User: What surface of the target does this antibody cover?

Reply: The target is a CARD domain-containing protein from Astyanax mexicanus, and the antibody Fv covers two largely helical stretches of it. One offers small polar and hydrophobic side chains, the other an aromatic ring beside several glutamates. All structures and outcomes here come from computation, not from experiment.

User: Here is the target: LPGSPGREPLNCRDESFVDRNRAELVQRVSSVMPLADVLMSRGMLKNEPYSEIQAERTSQAKMRALFRFLKGRNQKVAFFHALKKNEPFLVEELEGERSTN

And the starting design: VH: EVQLVQSGRGLVRPGGSLRLSCAASGFTISDYLMSWVRQGPGMGLEWVSTISRRRGRSYYVDSVKGRFTISRDNSKDTLFLHMTSLRAEDTAVYYCAKDNDPRSPTVQFDSWGQGTLVTVSS VL: DIVMTQSPSTLSASVGDRVTITCRASQSIDGNLAWYQQKPGKAPKLLMYKASTLHTGVPSRFSGSGSGTEFTLTISSLQTDDFATYYCQKVFSADITFGPGTKVEIK

Modelled complex:
Amino acid sequence: LPGSPGREPLNCRDESFVDRNRAELVQRVSSVMPLADVLMSRGMLKNEPYSEIQAERTSQAKMRALFRFLKGRNQKVAFFHALKKNEPFLVEELEGERSTN
Amino acid sequence: EVQLVQSGRGLVRPGGSLRLSCAASGFTISDYLMSWVRQGPGMGLEWVSTISRRRGRSYYVDSVKGRFTISRDNSKDTLFLHMTSLRAEDTAVYYCAKDNDPRSPTVQFDSWGQGTLVTVSS
Amino acid sequence: DIVMTQSPSTLSASVGDRVTITCRASQSIDGNLAWYQQKPGKAPKLLMYKASTLHTGVPSRFSGSGSGTEFTLTISSLQTDDFATYYCQKVFSADITFGPGTKVEIK
């Protein structure tokens, strides 16, 4: 049945992870442009937004810029999958912090 | 003062096994990402294995997967590398290494053990 | 897989020289590169990380620059203590990779 308690759809969990951890991701993502590359290759990030992200001086500013363009669930899910592949230590930390909190 | 003190030398025949240890002091080992890095005679540095902080997830270079196991004993602040099915090409000095800051967005090693020579020969 | 290369493999220099060592990554790693110094028989010593952030206690004659795929380590005035092998290092997707090293020798 739709809406059964105790199990979220996978995309919903992935989106929730990204939204819940926005501040930590801004501070701790180390390689932002590889994530932007994945989004661009999937047609989820266009040339002008990509260039704006690339132009930012710090990883923090790059992540803030990237988040301005992550509007939809599908974009956030794609971002999460790229993040888990590219930054597995960070994802492990943030999943663990959620579990202990 | 952060220190990493490693076990002594090992001489092993091909196919044999060896367990390296690395005793940490001055910090809590489970709070940091810990790694093994090796260097063959006259060769550059090669990362071997990493254990993540807290949850202790293990990662390995492809050439040692299935043969080497990284682990730690948090009560004794000691890192281990259990090596099996050893080959001549595993001959190297093995260093344990500590990531400098768990809050850092990157992994870089600010503390290293003195190295343990492992020789695999007939 | 990201391949790391360094050039030159060996560099001969005199005390006082300005020395520049290059590290290249086959794909972008943003600014996530560390440099290490290693002397024979000793463990490596961290010099800098995030391409240009000096590690505590490293002399200011060491500097780093670059982002993306090309990075440099510069020693502005080489000292006798600086003859060593230098390695760059990156992390990406749990893969920690060192460059092949650059040996700085006395001329």

How are residues numbered?

Reply: Sequentially along each chain. Antibody residues are marked heavy or light; all others are the target's.

User: The first step swaps heavy serine 52 to lysine and heavy arginine 57 to tyrosine. What happens?

Reply: Heavy Ser52 hydrogen-bonds to Glu92, and heavy Arg57 rests against it. The pair ranks far lower, with no reliable pose. Lysine's charge suits a glutamate, but its length may not fit.

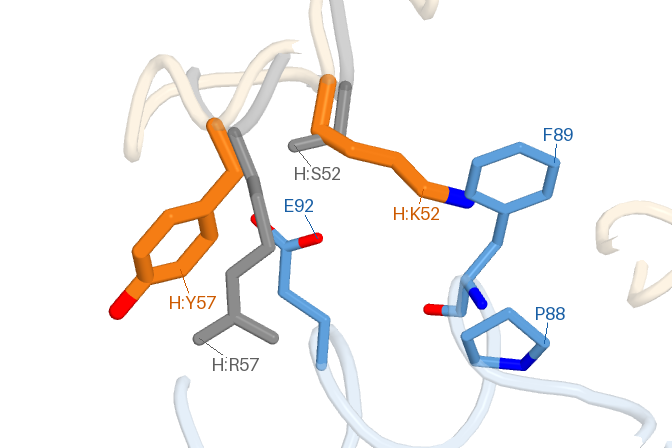
Heavy serine 52 to lysine and arginine 57 to tyrosine, overlaid on the earlier pose near Phe89 and Glu92, with old side chains gray, new ones orange and target residues blue. Dashes in these pictures mark polar contacts in a single prediction; some don't hold up in repeat predictions, and the text doesn't count them.

User: What about heavy serine 52 to tyrosine, heavy arginine 55 to threonine and light serine 93 to glycine?

Reply: Heavy Ser52 and Arg55 touch Glu92, the arginine also salt-bridging Glu95, while light Ser93 bonds to the backbone of Lys85 and Asn86. Predicted affinity is lower. The new contacts are uncertain, but threonine cannot replace a salt bridge.

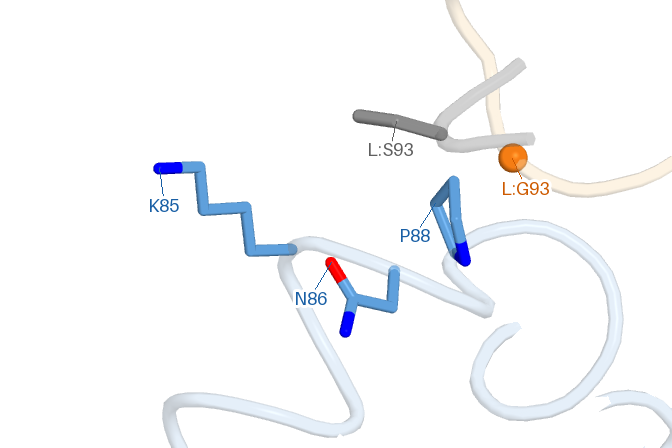
Light serine 93 to glycine, beside Lys85, Asn86 and Pro88.

User: And heavy arginine 53 to glycine, arginine 55 to methionine and tyrosine 59 to leucine?

Reply: The arginines pair with Glu93 and Glu95 respectively; heavy Tyr59 touches Phe89 and bonds to Glu92. The calculation strongly disfavors this variant and cannot place it confidently. Stripping three polar partners from an acidic patch probably costs too much.

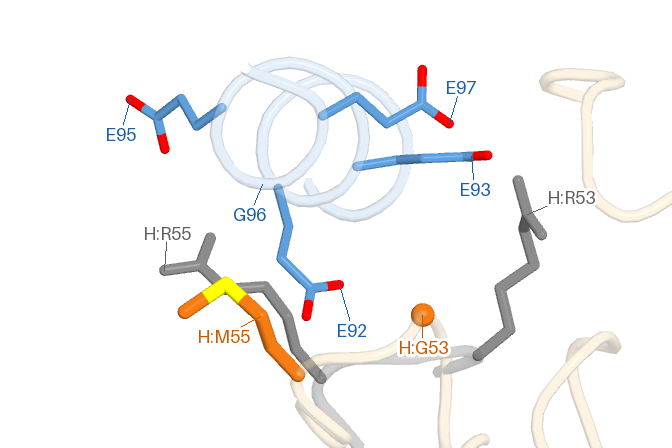
Heavy arginine 53 to glycine and arginine 55 to methionine, near Glu92, Glu93 and Glu95.

User: Heavy arginine 57 to histidine, with light alanine 94 to tryptophan?

Reply: Heavy Arg57 leans on Glu92, and light Ala94 on Phe89. This is predicted to bind much worse. No dependable pose emerges, though tryptophan may overfill the space beside Phe89.

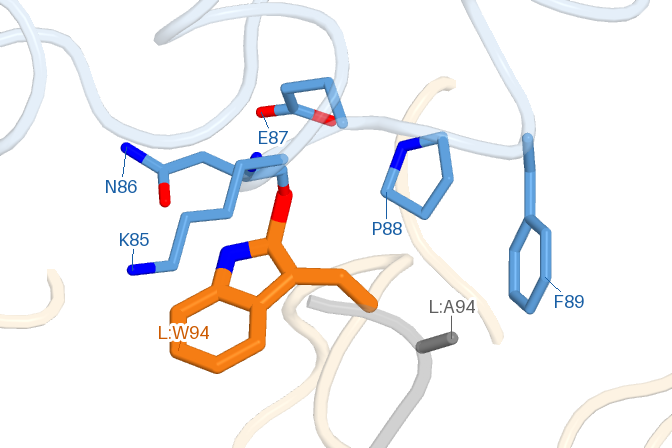
Light alanine 94 to tryptophan, near Pro88 and Phe89.

User: How do heavy leucine 33 to arginine and light serine 93 to aspartate fare?

Reply: Heavy Leu33 sits against Phe89, and light Ser93 holds the Lys85–Asn86 backbone. The design ranks lower, its placement unresolved. Burying a charge at either site could be costly.

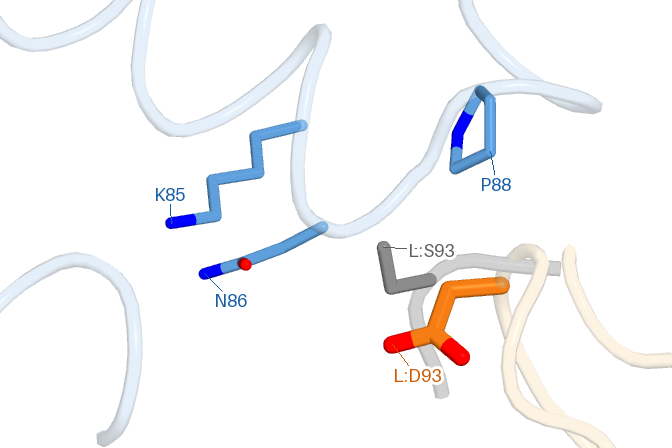
Light serine 93 to aspartate, with Lys85 and Asn86.

User: Heavy threonine 106 to glutamate, plus light phenylalanine 92 to tyrosine?

Reply: Heavy Thr106 only grazes Ser30; light Phe92 lies against Pro34 and Asn86. The swaps are predicted to impair binding. With the pose in doubt, contacts cannot explain why.

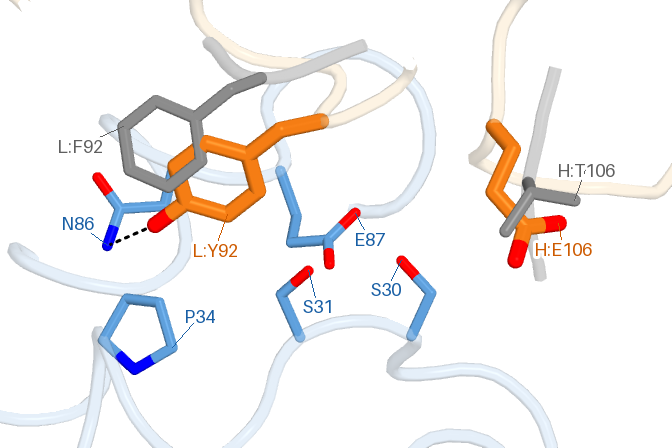
Heavy threonine 106 to glutamate and light phenylalanine 92 to tyrosine, near Ser30, Pro34 and Asn86.

User: What if heavy serine 52 to tyrosine comes with heavy proline 105 to tyrosine?

Reply: Heavy Ser52 bonds to Glu92, and heavy Pro105 meets Arg28. The calculation disfavors the combination and gives no firm pose. Two large rings may crowd these sites.

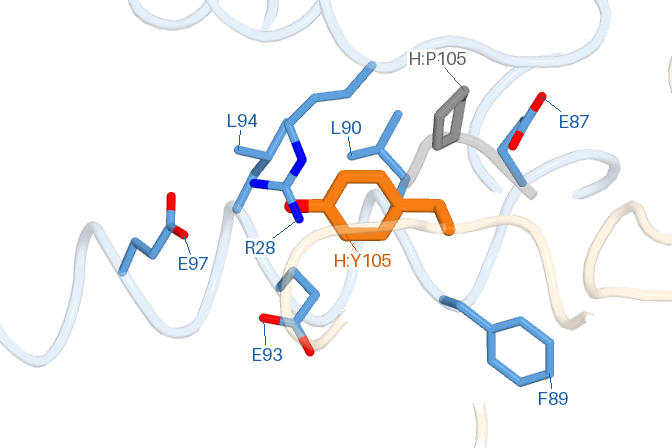
Heavy proline 105 to tyrosine, overlaid on the earlier pose near Arg28, Phe89 and Leu90.

User: Heavy threonine 50 to asparagine and tyrosine 59 to proline?

Reply: Both old residues flank Phe89, and the tyrosine also bonds to Glu92. Predicted affinity is far lower, and the geometry is uncertain. Proline removes a ring and could distort the antibody's backbone.

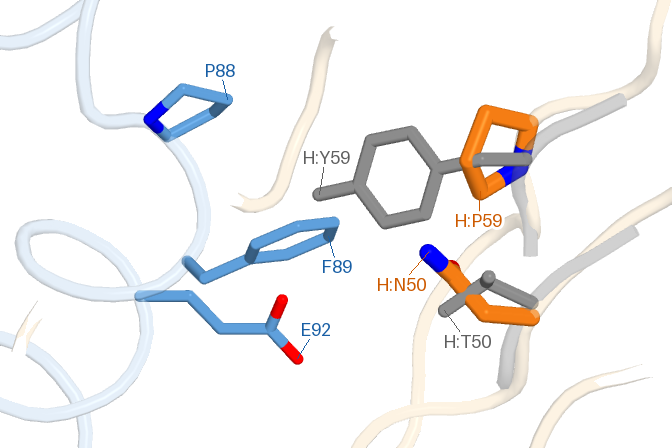
Heavy threonine 50 to asparagine and tyrosine 59 to proline, overlaid on the earlier pose near Phe89 and Glu92.

User: Heavy arginine 57 to serine, with light asparagine 32 to threonine?

Reply: Heavy Arg57 presses on Glu92, while light Asn32 bonds to Ser31 and the Ser30 backbone. The pair ranks higher and becomes the current lead. Heavy Ser57 now hydrogen-bonds to Glu92, as heavy Tyr59 stops doing so. Light Thr32 loses the backbone bond but keeps the one to Ser31, which also gains a bond from the light Ile29 backbone. Compact hydroxyl side chains seem to suit these polar spots, though neither swap is isolated.

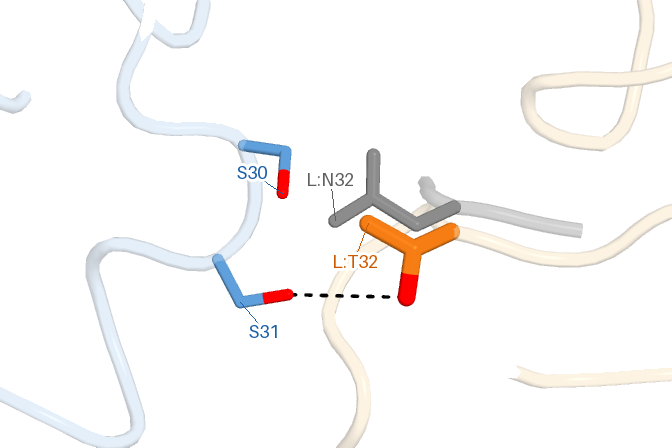
Light asparagine 32 to threonine, beside Ser30 and Ser31.

User: On that lead, heavy serine 30 to isoleucine, leucine 33 to tyrosine and aspartate 99 to glycine?

Reply: Of these, only heavy Leu33 steadily touches the target, at Phe89. The variant is predicted to bind far worse. Heavy Tyr33 keeps that contact and bonds to Glu93, but light Ser93 loses Lys85 and light Ala94 loses Phe89. The ring may shift the fit, or the other swaps may unsettle the loops.

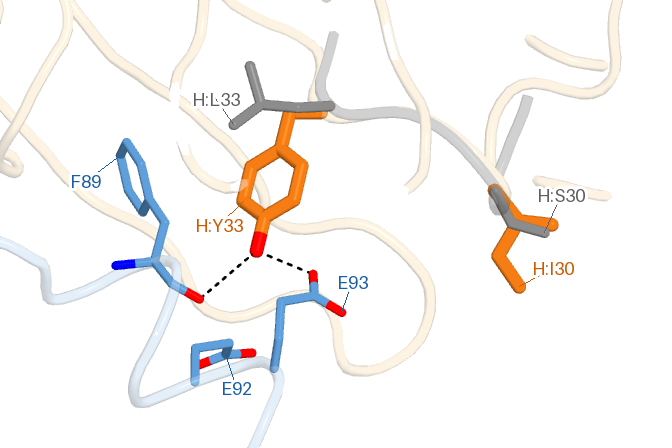
Heavy serine 30 to isoleucine and leucine 33 to tyrosine, with Phe89 and Glu93.

User: Heavy serine 52 to leucine and light aspartate 30 to glycine?

Reply: Heavy Ser52 bonds to Glu92, and light Asp30 to the backbone of Val32 and Met33. This ranks well below the current lead, without a trustworthy pose. Neither new side chain can hydrogen-bond, which likely matters.

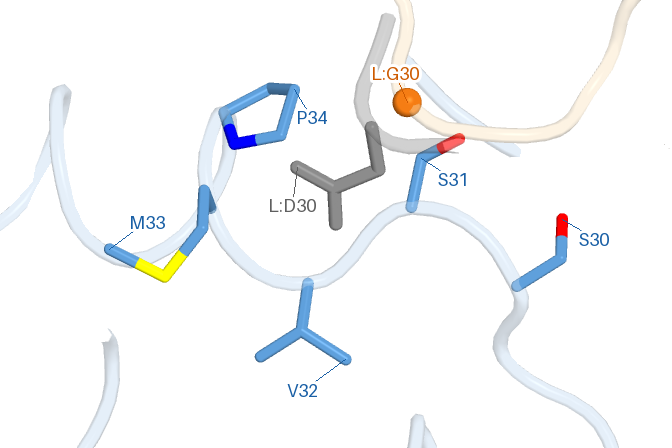
Light aspartate 30 to glycine, near Ser31, Val32 and Met33.

User: Heavy leucine 33 to phenylalanine and arginine 53 to tyrosine?

Reply: The leucine contacts Phe89, and the arginine salt-bridges Glu93. The change is predicted to impair binding severely. Its contacts are unclear, but added bulk and lost charge are plausible causes.

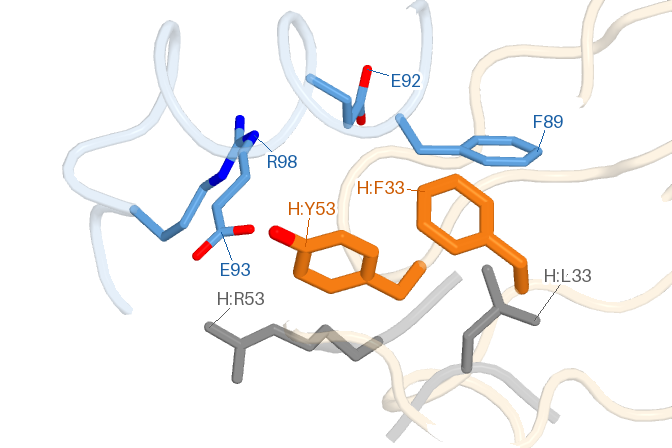
Heavy leucine 33 to phenylalanine and arginine 53 to tyrosine, near Phe89 and Glu93.

User: Heavy serine 58 to alanine, heavy aspartate 110 to serine and light serine 93 to glycine?

Reply: Neither heavy residue has a lasting target contact; light Ser93 bonds to Lys85 and Asn86. Predicted affinity is essentially unchanged, so the current lead stays. Light Gly93 loses the Lys85 bond but keeps Asn86, since that backbone-to-backbone bond needs no side chain.

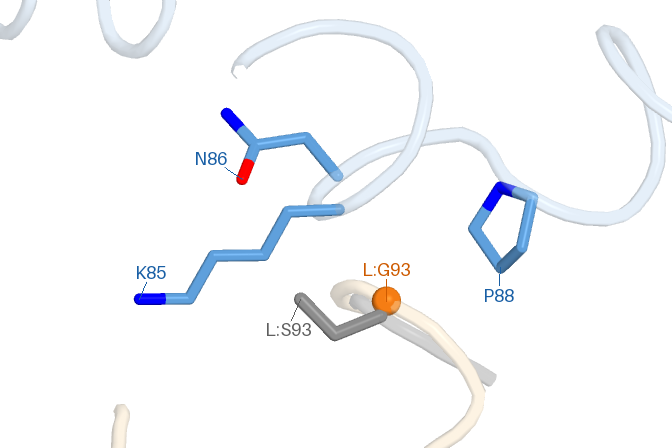
Light serine 93 to glycine, next to Lys85 and Asn86.

User: And heavy aspartate 110 to serine with light valine 91 to threonine and light serine 93 to glycine?

Reply: Heavy Asp110 stays clear of the target, light Val91 just brushes Phe89, and light Ser93 has its two bonds. The calculation strongly favors this trio, making it the current lead. Light Thr91 has no steady target contact, but Ser31 now bonds to light Asp30 instead of light Thr32 and nestles against light Thr32 and Phe92. Heavy Arg103 also moves away from the like-charged Arg28. Comparison with the previous step suggests the threonine helps indirectly, though that variant also changed heavy Ser58.

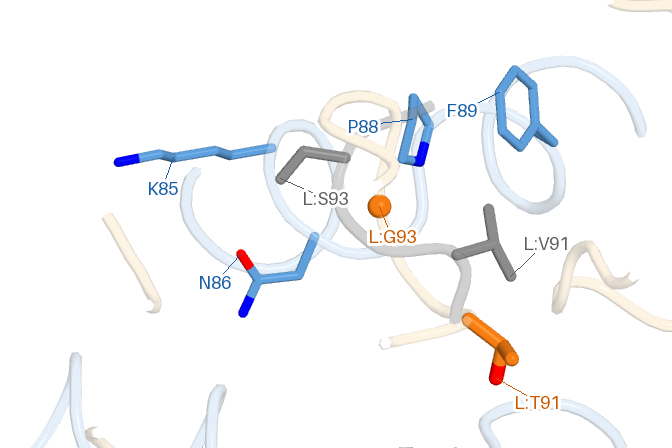
Light valine 91 to threonine and serine 93 to glycine, near Asn86 and Phe89.

User: From there, heavy serine 52 to aspartate and light aspartate 30 to phenylalanine?

Reply: Heavy Ser52 bonds to Glu92; light Asp30 grips Ser31, Val32 and Met33. The design ranks far lower and finds no convincing pose. The new aspartate probably repels Glu92, and phenylalanine offers no hydrogen bonds.

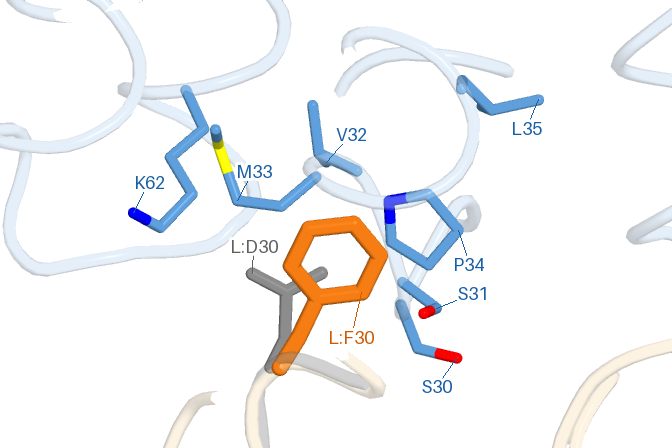
Light aspartate 30 to phenylalanine, overlaid on the earlier pose near Ser31, Val32 and Met33.

User: Heavy serine 30 to isoleucine, arginine 54 to glycine and aspartate 99 to glycine?

Reply: None steadily touches the target in the current lead. The variant is predicted to bind worse. Heavy Arg55 loses Glu92, while the heavy Arg103 backbone gains a bond to Arg28. Contacts explain little here; the glycines may loosen the loops.

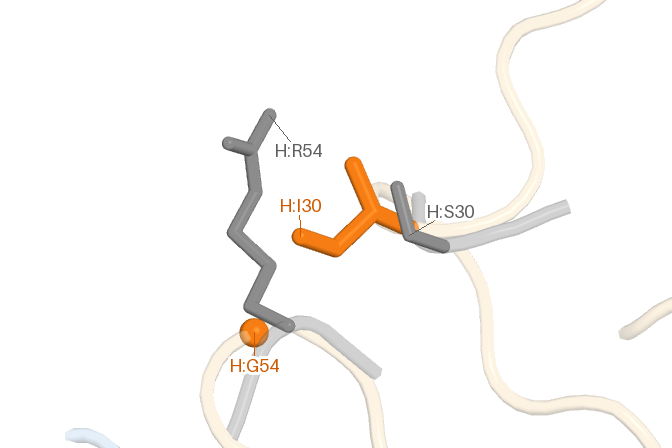
Heavy serine 30 to isoleucine and arginine 54 to glycine, with no target residue close enough to draw.

User: Which design ranks highest overall?

Reply: The one carrying heavy Ser57 and Ser110 with light Thr32, Thr91 and Gly93. It ranks far above the start, with a confidently modelled interface: VH: EVQLVQSGRGLVRPGGSLRLSCAASGFTISDYLMSWVRQGPGMGLEWVSTISRRRGSSYYVDSVKGRFTISRDNSKDTLFLHMTSLRAEDTAVYYCAKDNDPRSPTVQFSSWGQGTLVTVSS VL: DIVMTQSPSTLSASVGDRVTITCRASQSIDGTLAWYQQKPGKAPKLLMYKASTLHTGVPSRFSGSGSGTEFTLTISSLQTDDFATYYCQKTFGADITFGPGTKVEIK

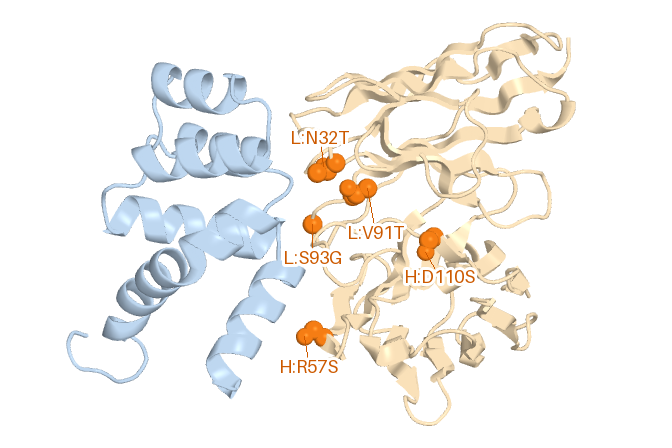
The final complex, target pale blue and antibody pale orange, with changed side chains as orange spheres.

User: So what does this target want from a binder?

Reply: The predictions favor surrounding Phe89 with heavy Leu33, Thr50, Tyr59 and Val107, without adding bulk. On the acidic patch, they favor small hydroxyls at heavy 52 and 57 for Glu92, and arginines at heavy 53 and 55 against Glu93 and Glu92. On the light chain, they favor Asp30 for bonding along Ser31 to Met33, Thr32 beside Ser30, Phe92 against Pro34, and a small residue at 93 whose backbone meets Asn86.

Every variant replacing heavy Ser52, Leu33 or light Asp30 ranks lower, so those swaps look best avoided, as does stripping positive charge opposite Glu93. Since swaps always come in groups here, each single-position preference remains an inference.